# Side-chain replacements in a minibinder against an antibiotic biosynthesis monooxygenase

The target was an antibiotic biosynthesis monooxygenase from Actinomycetes.

Target sequence: MEFVVIAQYRAREGEAERVAEALAEMVAPTRAEQGNLDYQVFRDPKDPSLFVLFERYADADAFDAHRATPHFGAWLAGVVLPALDDRIRLDLVPLGAYQP

Starting binder sequence: GADEEVEREIRAALRRVARAAGEGVARGLEQGLLDIKGSPPEENRRIYRRYRRIYLDAIIPAHEPLVRDVFALLEKLVRARARQ

Predicted structure:
Amino acid sequence: MEFVVIAQYRAREGEAERVAEALAEMVAPTRAEQGNLDYQVFRDPKDPSLFVLFERYADADAFDAHRATPHFGAWLAGVVLPALDDRIRLDLVPLGAYQP
Amino acid sequence: GADEEVEREIRAALRRVARAAGEGVARGLEQGLLDIKGSPPEENRRIYRRYRRIYLDAIIPAHEPLVRDVFALLEKLVRARARQ
């Protein structure tokens, strides 16, 4: 079922604009992935080092495929992650789609 | 020296990551090596832990063993530098 990711990234001192630029590069190619349903990047208006990502994928396999893409490697893994002071990720499913 | 031998092992592990997961992933992990080398030894464990926390579950499971090898070797370097 739908696989939702909410991530919070805190850029290291001096890295906020580099992180912002790399995340901007992620948007169009991620939205072009067959399994991506939504990809949005947000920035705290009072703390420019803090970013939040909201991502939706057709299923968990589509999120795995996202992390295997060239754009993920080049921008997210190669530029964003080493520039972070902290990273939190929540892997979620829509409450209405989950049935015990 | 011992530090140079561990660094050669780290770079070999990074080449394996590059082949499997791509140059971007390897470049990001190499920055961890460079940050450790460029910092006082007393900061090295903090830097190591930050990189490990950030990367360990960011990479797909198929590549996780290769990334764990890099972190095992980085920890070895941290320990060697702490003895100096």

However plausible, the structures and binding effects described here were computed, and none was measured.

## Helix 2 and the target surface around Ala77

The first variant carried Gly28Ala in the binder's second helix, where glycine had only grazed target Ala77, Gly78 and Pro82. Modelling suggested that the replacement severely hindered recognition relative to the starting design, which remained the running best. No reliable bound arrangement emerged. Glycine probably allowed an approach too close to admit even a methyl group.

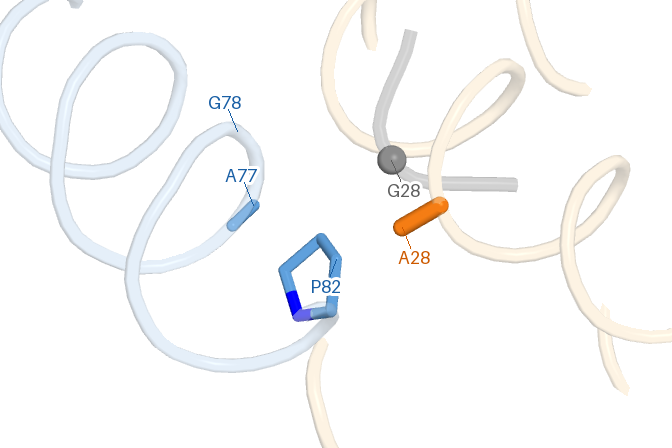
Gly28Ala, with the old residue in gray, the new side chain in orange, and target Ala77, Gly78 and Pro82 in blue. The close-ups each come from a single predicted structure, whose polar contacts are dashed; the text follows the consensus of the predictions, so the two can differ.

Arg27Tyr replaced the neighbouring binder arginine, which lightly touched target Ala74. In this variant the predicted interaction was greatly weakened. The binder could not be placed with confidence, and so slight an original contact did not explain the loss, although a rigid ring may have been harder to accommodate than a flexible chain.

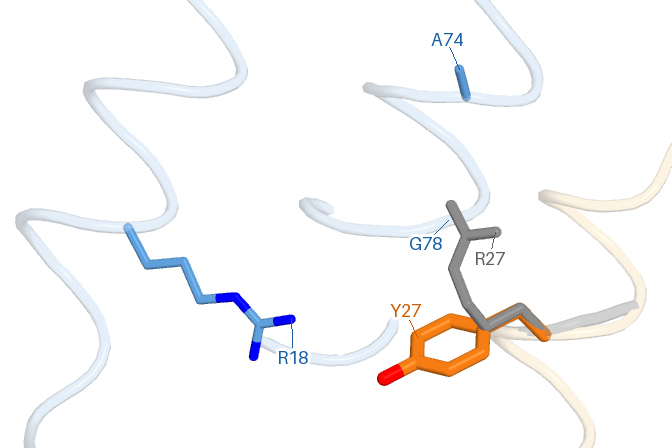
Arg27Tyr, superimposed on the earlier design's pose, with target Arg18, Ala74 and Gly78.

Gly24Ala added a methyl group where the binder skimmed target Gly73, Ala77 and Gly78. It was expected to weaken binding sharply, and the geometry of the complex became uncertain. Binder positions 24 and 28 lie one turn apart, and their glycines plausibly formed a flat face against the small residues of the target helix.

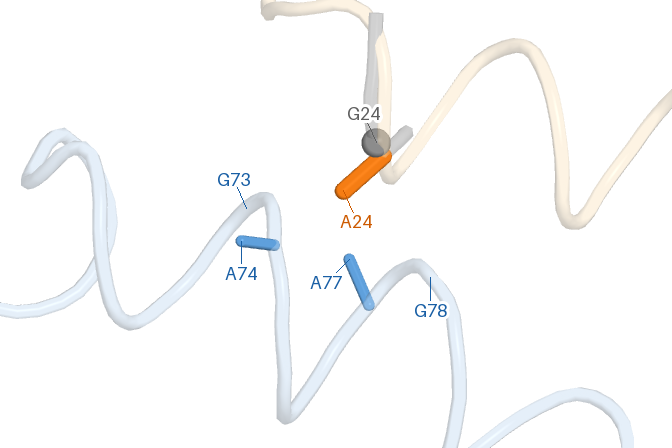
Gly24Ala, overlaid on the earlier design's pose, with target Gly73, Ala74, Ala77 and Gly78.

Gln31Trp put a bulky indole in place of a binder glutamine that rested against target Pro82. Predicted binding strength was far lower than for the running best, with no dependable placement of the binder. Aromatic rings often stack well on proline, but this site apparently could not accommodate tryptophan.

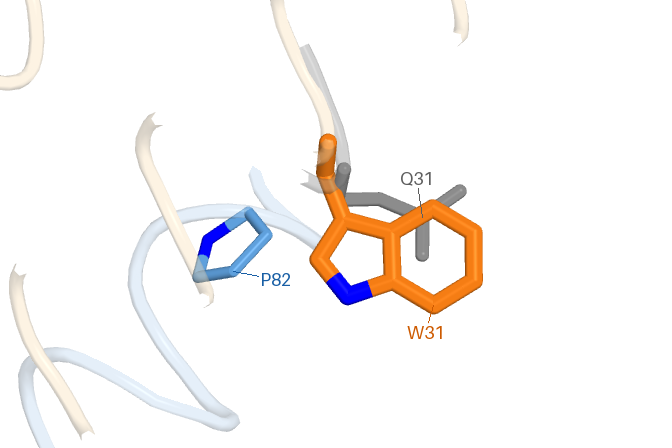
Gln31Trp beside target Pro82.

Val25Phe enlarged the binder side chain that lay against target Ala77. The model indicated that this strongly hindered recognition. It gave no trustworthy complex, possibly because the ring held the two helices apart.

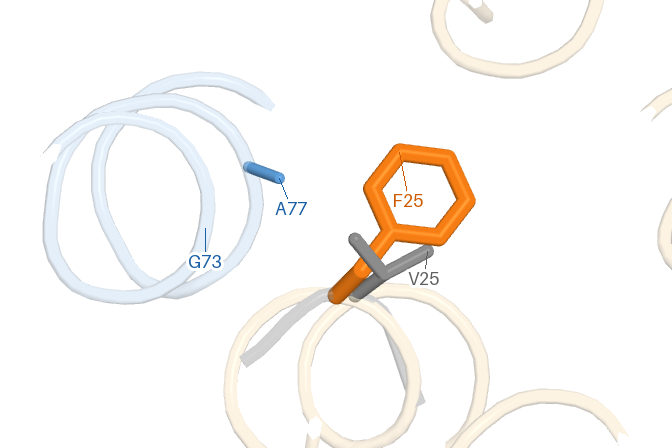
Val25Phe, placed on the earlier design's pose, with target Gly73 and Ala77.

## The nonpolar patch at target Ala77 and Leu81

Tyr55Phe removed the hydroxyl from a tyrosine in binder helix 3 that hydrogen-bonded to the backbone of target Ala77 and contacted target Leu81. The modelled interaction was greatly strengthened, and this variant became the running best.

Phe55 packed against both Leu81 and Pro82 of the target. Binder Ala58 also reached target Leu81, while binder Ile54 lost a backbone hydrogen bond with target Arg87. Burying a hydroxyl means stripping it of water, and its hydrogen bond may not have repaid that cost, whereas a plain ring could settle into the nonpolar patch.

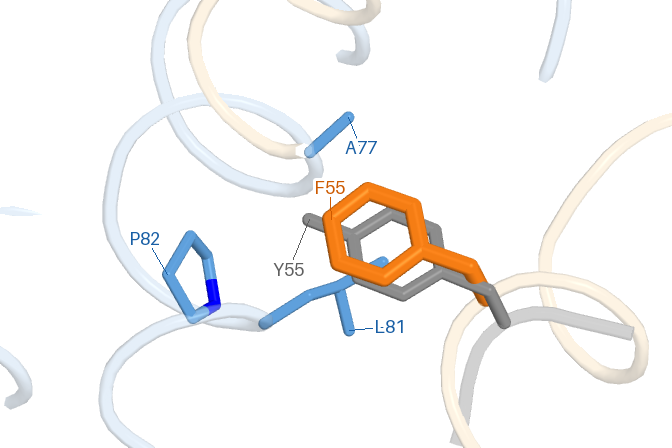
Tyr55Phe with target Ala77, Leu81 and Pro82.

With Phe55 carried forward, Val25Leu lengthened the binder valine touching target Ala77 by one carbon. This replacement was expected to weaken binding substantially. Leucine still met Ala77, but binder Ala58 lost its contact with target Leu81 and its backbone hydrogen bond with target Arg67. As with phenylalanine at this position, extra bulk seemed to disturb the seating of the binder.

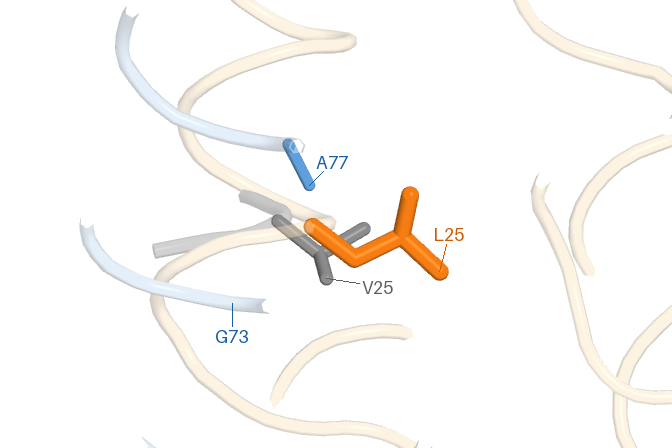
Val25Leu near target Gly73 and Ala77.

## Helix 1 and the loop facing target Arg67

Glu5Ala removed a charge from binder helix 1, at a position with no persistent target contact. Computed binding strength seemed about level with the running best, and the replacement was not kept. Alanine likewise made no steady contact, which probably accounted for the indifference.

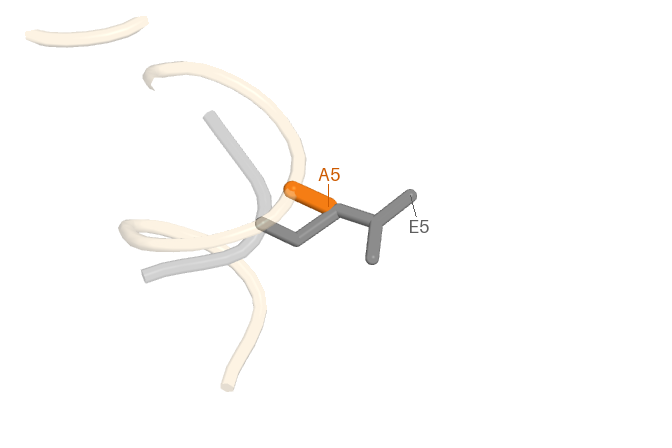
Glu5Ala, with no target residue near enough to be drawn.

Ile60Ala shortened a binder loop residue that leaned on target Arg67. The calculations suggested that it enhanced recognition, and it joined Phe55 in a new running best.

Ala60 touched both Arg67 and Ala68 of the target. Binder Pro61 now packed against target Asp64 and Arg67, and binder Ala58 gained contact with target Arg87 while losing its backbone hydrogen bond with Arg67. The smaller side chain probably let the loop and its neighbours lie closer to the target.

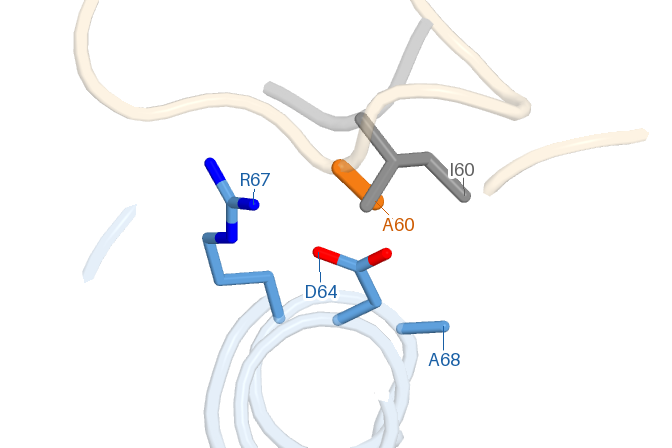
Ile60Ala with target Asp64, Arg67 and Ala68.

## Target Pro82 and the adjoining strand

Gln31Arg introduced a positive charge where the binder glutamine met target Pro82. The predicted interaction was essentially preserved, and the running best was unchanged. Arginine kept the proline contact. Taken with the earlier tryptophan variant, this suggested that the site accepted slender, flexible side chains, whether neutral or positive.

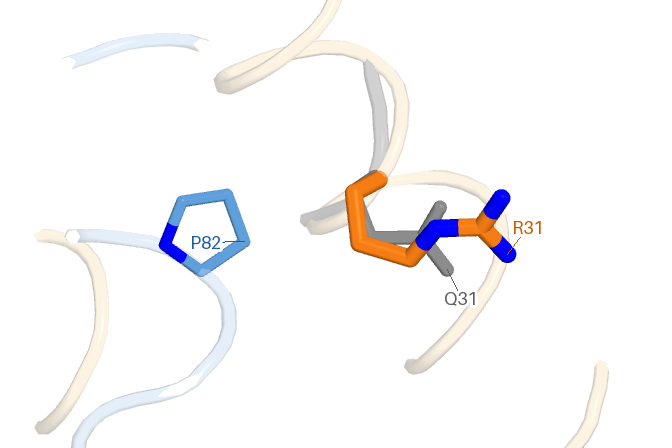
Gln31Arg beside target Pro82.

Asp57Pro replaced an aspartate near the end of binder helix 3 that formed a salt bridge with target Arg87 and a backbone hydrogen bond with target Arg89. It was expected to leave binding much as it was, and was not carried forward.

The salt bridge disappeared, but Pro57 had backbone hydrogen bonds with target Arg67 and Arg89. Binder Arg53 gained a hydrogen bond to the backbone of target Asp85, while binder Ala58 lost contact with target Arg87. These changes may have cancelled out.

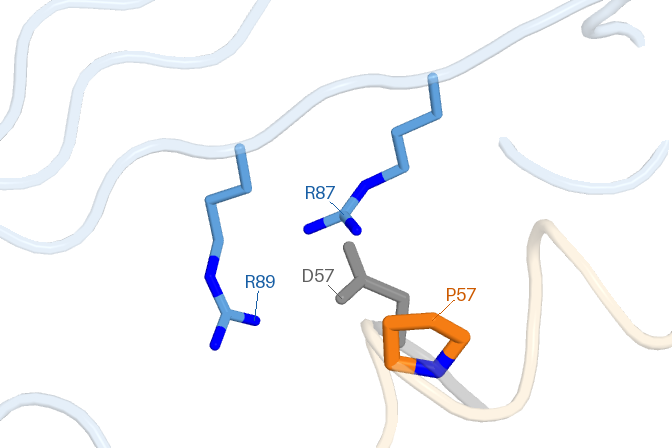
Asp57Pro with target Arg87 and Arg89.

Arg53Tyr replaced the binder arginine that formed a salt bridge with target Asp86. Modelled binding strength appeared similar to that of the running best, which was retained. Tyrosine instead hydrogen-bonded to the backbone of target Arg87, perhaps compensating for the lost ion pair.

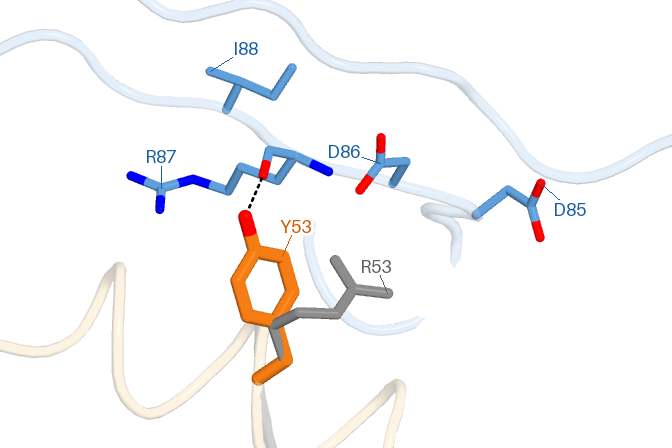
Arg53Tyr with target Asp85, Asp86, Arg87 and Ile88.

Asp57Glu extended the binder's acidic side chain at the position contacting target Arg87 and Arg89. The model suggested no appreciable effect on recognition, and aspartate stayed. Glutamate reproduced both the salt bridge and the backbone hydrogen bond, so the extra length was apparently easy to absorb.

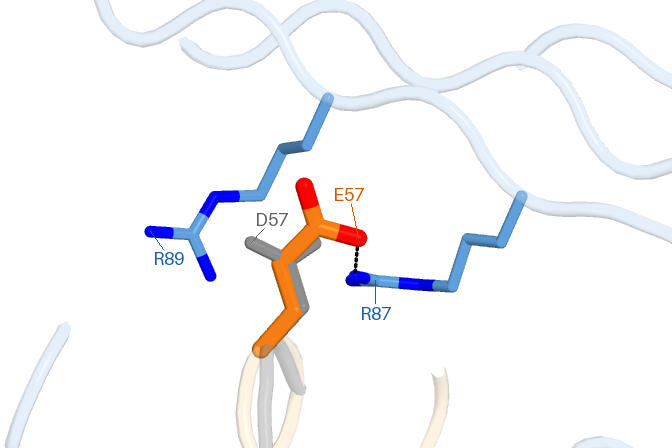
Asp57Glu with target Arg87 and Arg89.

Asp57Asn removed the charge that paired with target Arg87 while roughly retaining the shape of the binder residue. The computed interaction was preserved, and the running best again stood. Asparagine hydrogen-bonded to Arg87 and made backbone hydrogen bonds with target Arg87 and Arg89. All three replacements at position 57 kept the backbone bond with Arg89, which may have mattered more than charge.

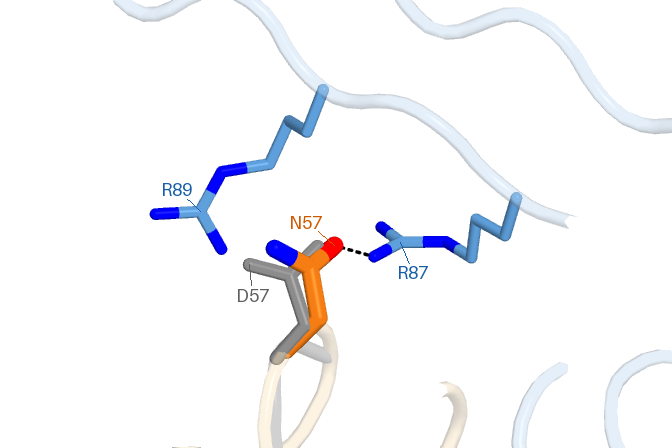
Asp57Asn with target Arg87 and Arg89.

## Helix 2 opposite target Gly78

Gly28Tyr placed a phenolic ring where the binder glycine brushed target Ala77, Gly78 and Pro82. It was expected to weaken binding severely and was not retained. No convincing docking was obtained, consistent with a gap too narrow for a side chain.

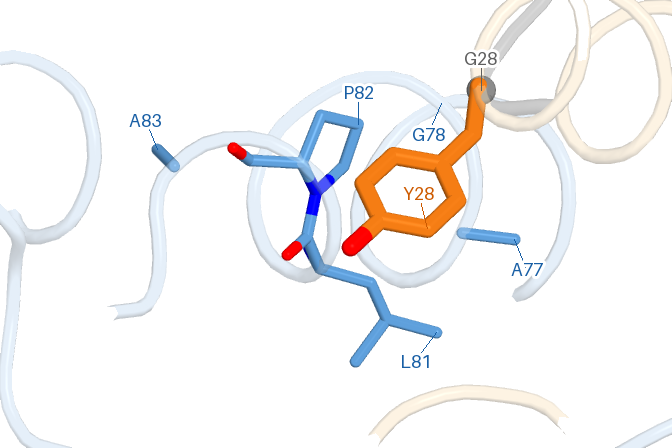
Gly28Tyr, superimposed on the earlier design's pose, with target Ala77, Gly78, Leu81, Pro82 and Ala83.

Gly28Phe put a ring without the hydroxyl in place of that same lightly contacting glycine. Predicted binding strength fell far below that of the running best, and the binder's position was again unresolved. Since alanine, tyrosine and phenylalanine all fared poorly here, lack of space was a likelier cause than polarity.

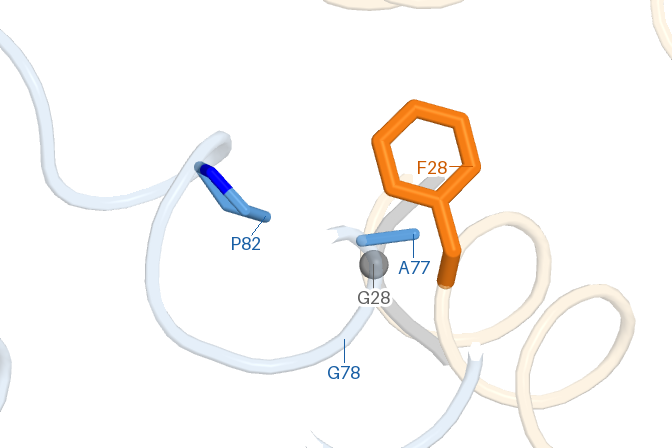
Gly28Phe with target Ala77, Gly78 and Pro82.

## The interface as a whole

The best design overall combined Tyr55Phe and Ile60Ala. It ranked far above the starting design, and its interface was predicted with confidence.

Final binder sequence: GADEEVEREIRAALRRVARAAGEGVARGLEQGLLDIKGSPPEENRRIYRRYRRIFLDAIAPAHEPLVRDVFALLEKLVRARARQ

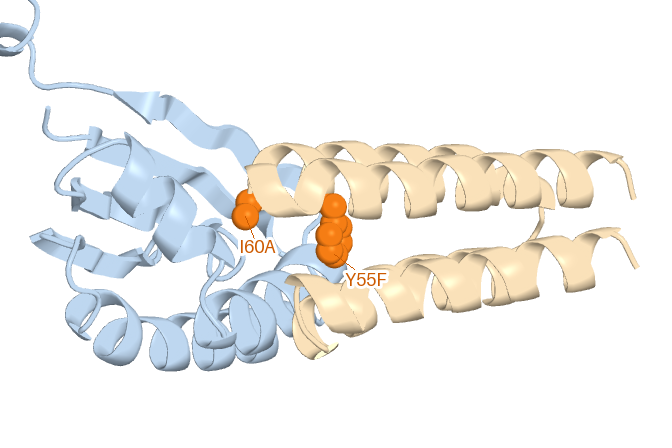
The final complex, with the target in pale blue, the binder in pale orange, and the replaced side chains, Phe55 and Ala60, as orange spheres.

The predictions favored a nonpolar centre in which binder Tyr51, Ile54, Phe55 and Ala58 covered the region of target Leu81 and Pro82. Of these, only position 55 was varied, and phenylalanine was strongly preferred to tyrosine. Near target Arg67 and Ala68, alanine was favored over isoleucine at binder position 60. Along binder helix 2, the models favored glycine at 24 and 28, valine at 25, arginine over tyrosine at 27, and glutamine or arginine at 31.

Binder positions 53 and 57, facing the target strand, were more permissive: either salt bridge could be lost in variants that made hydrogen bonds there instead. The change the predictions most consistently disfavored was added bulk or an aromatic ring on the contacting face of helix 2, where even a methyl group on either glycine was costly.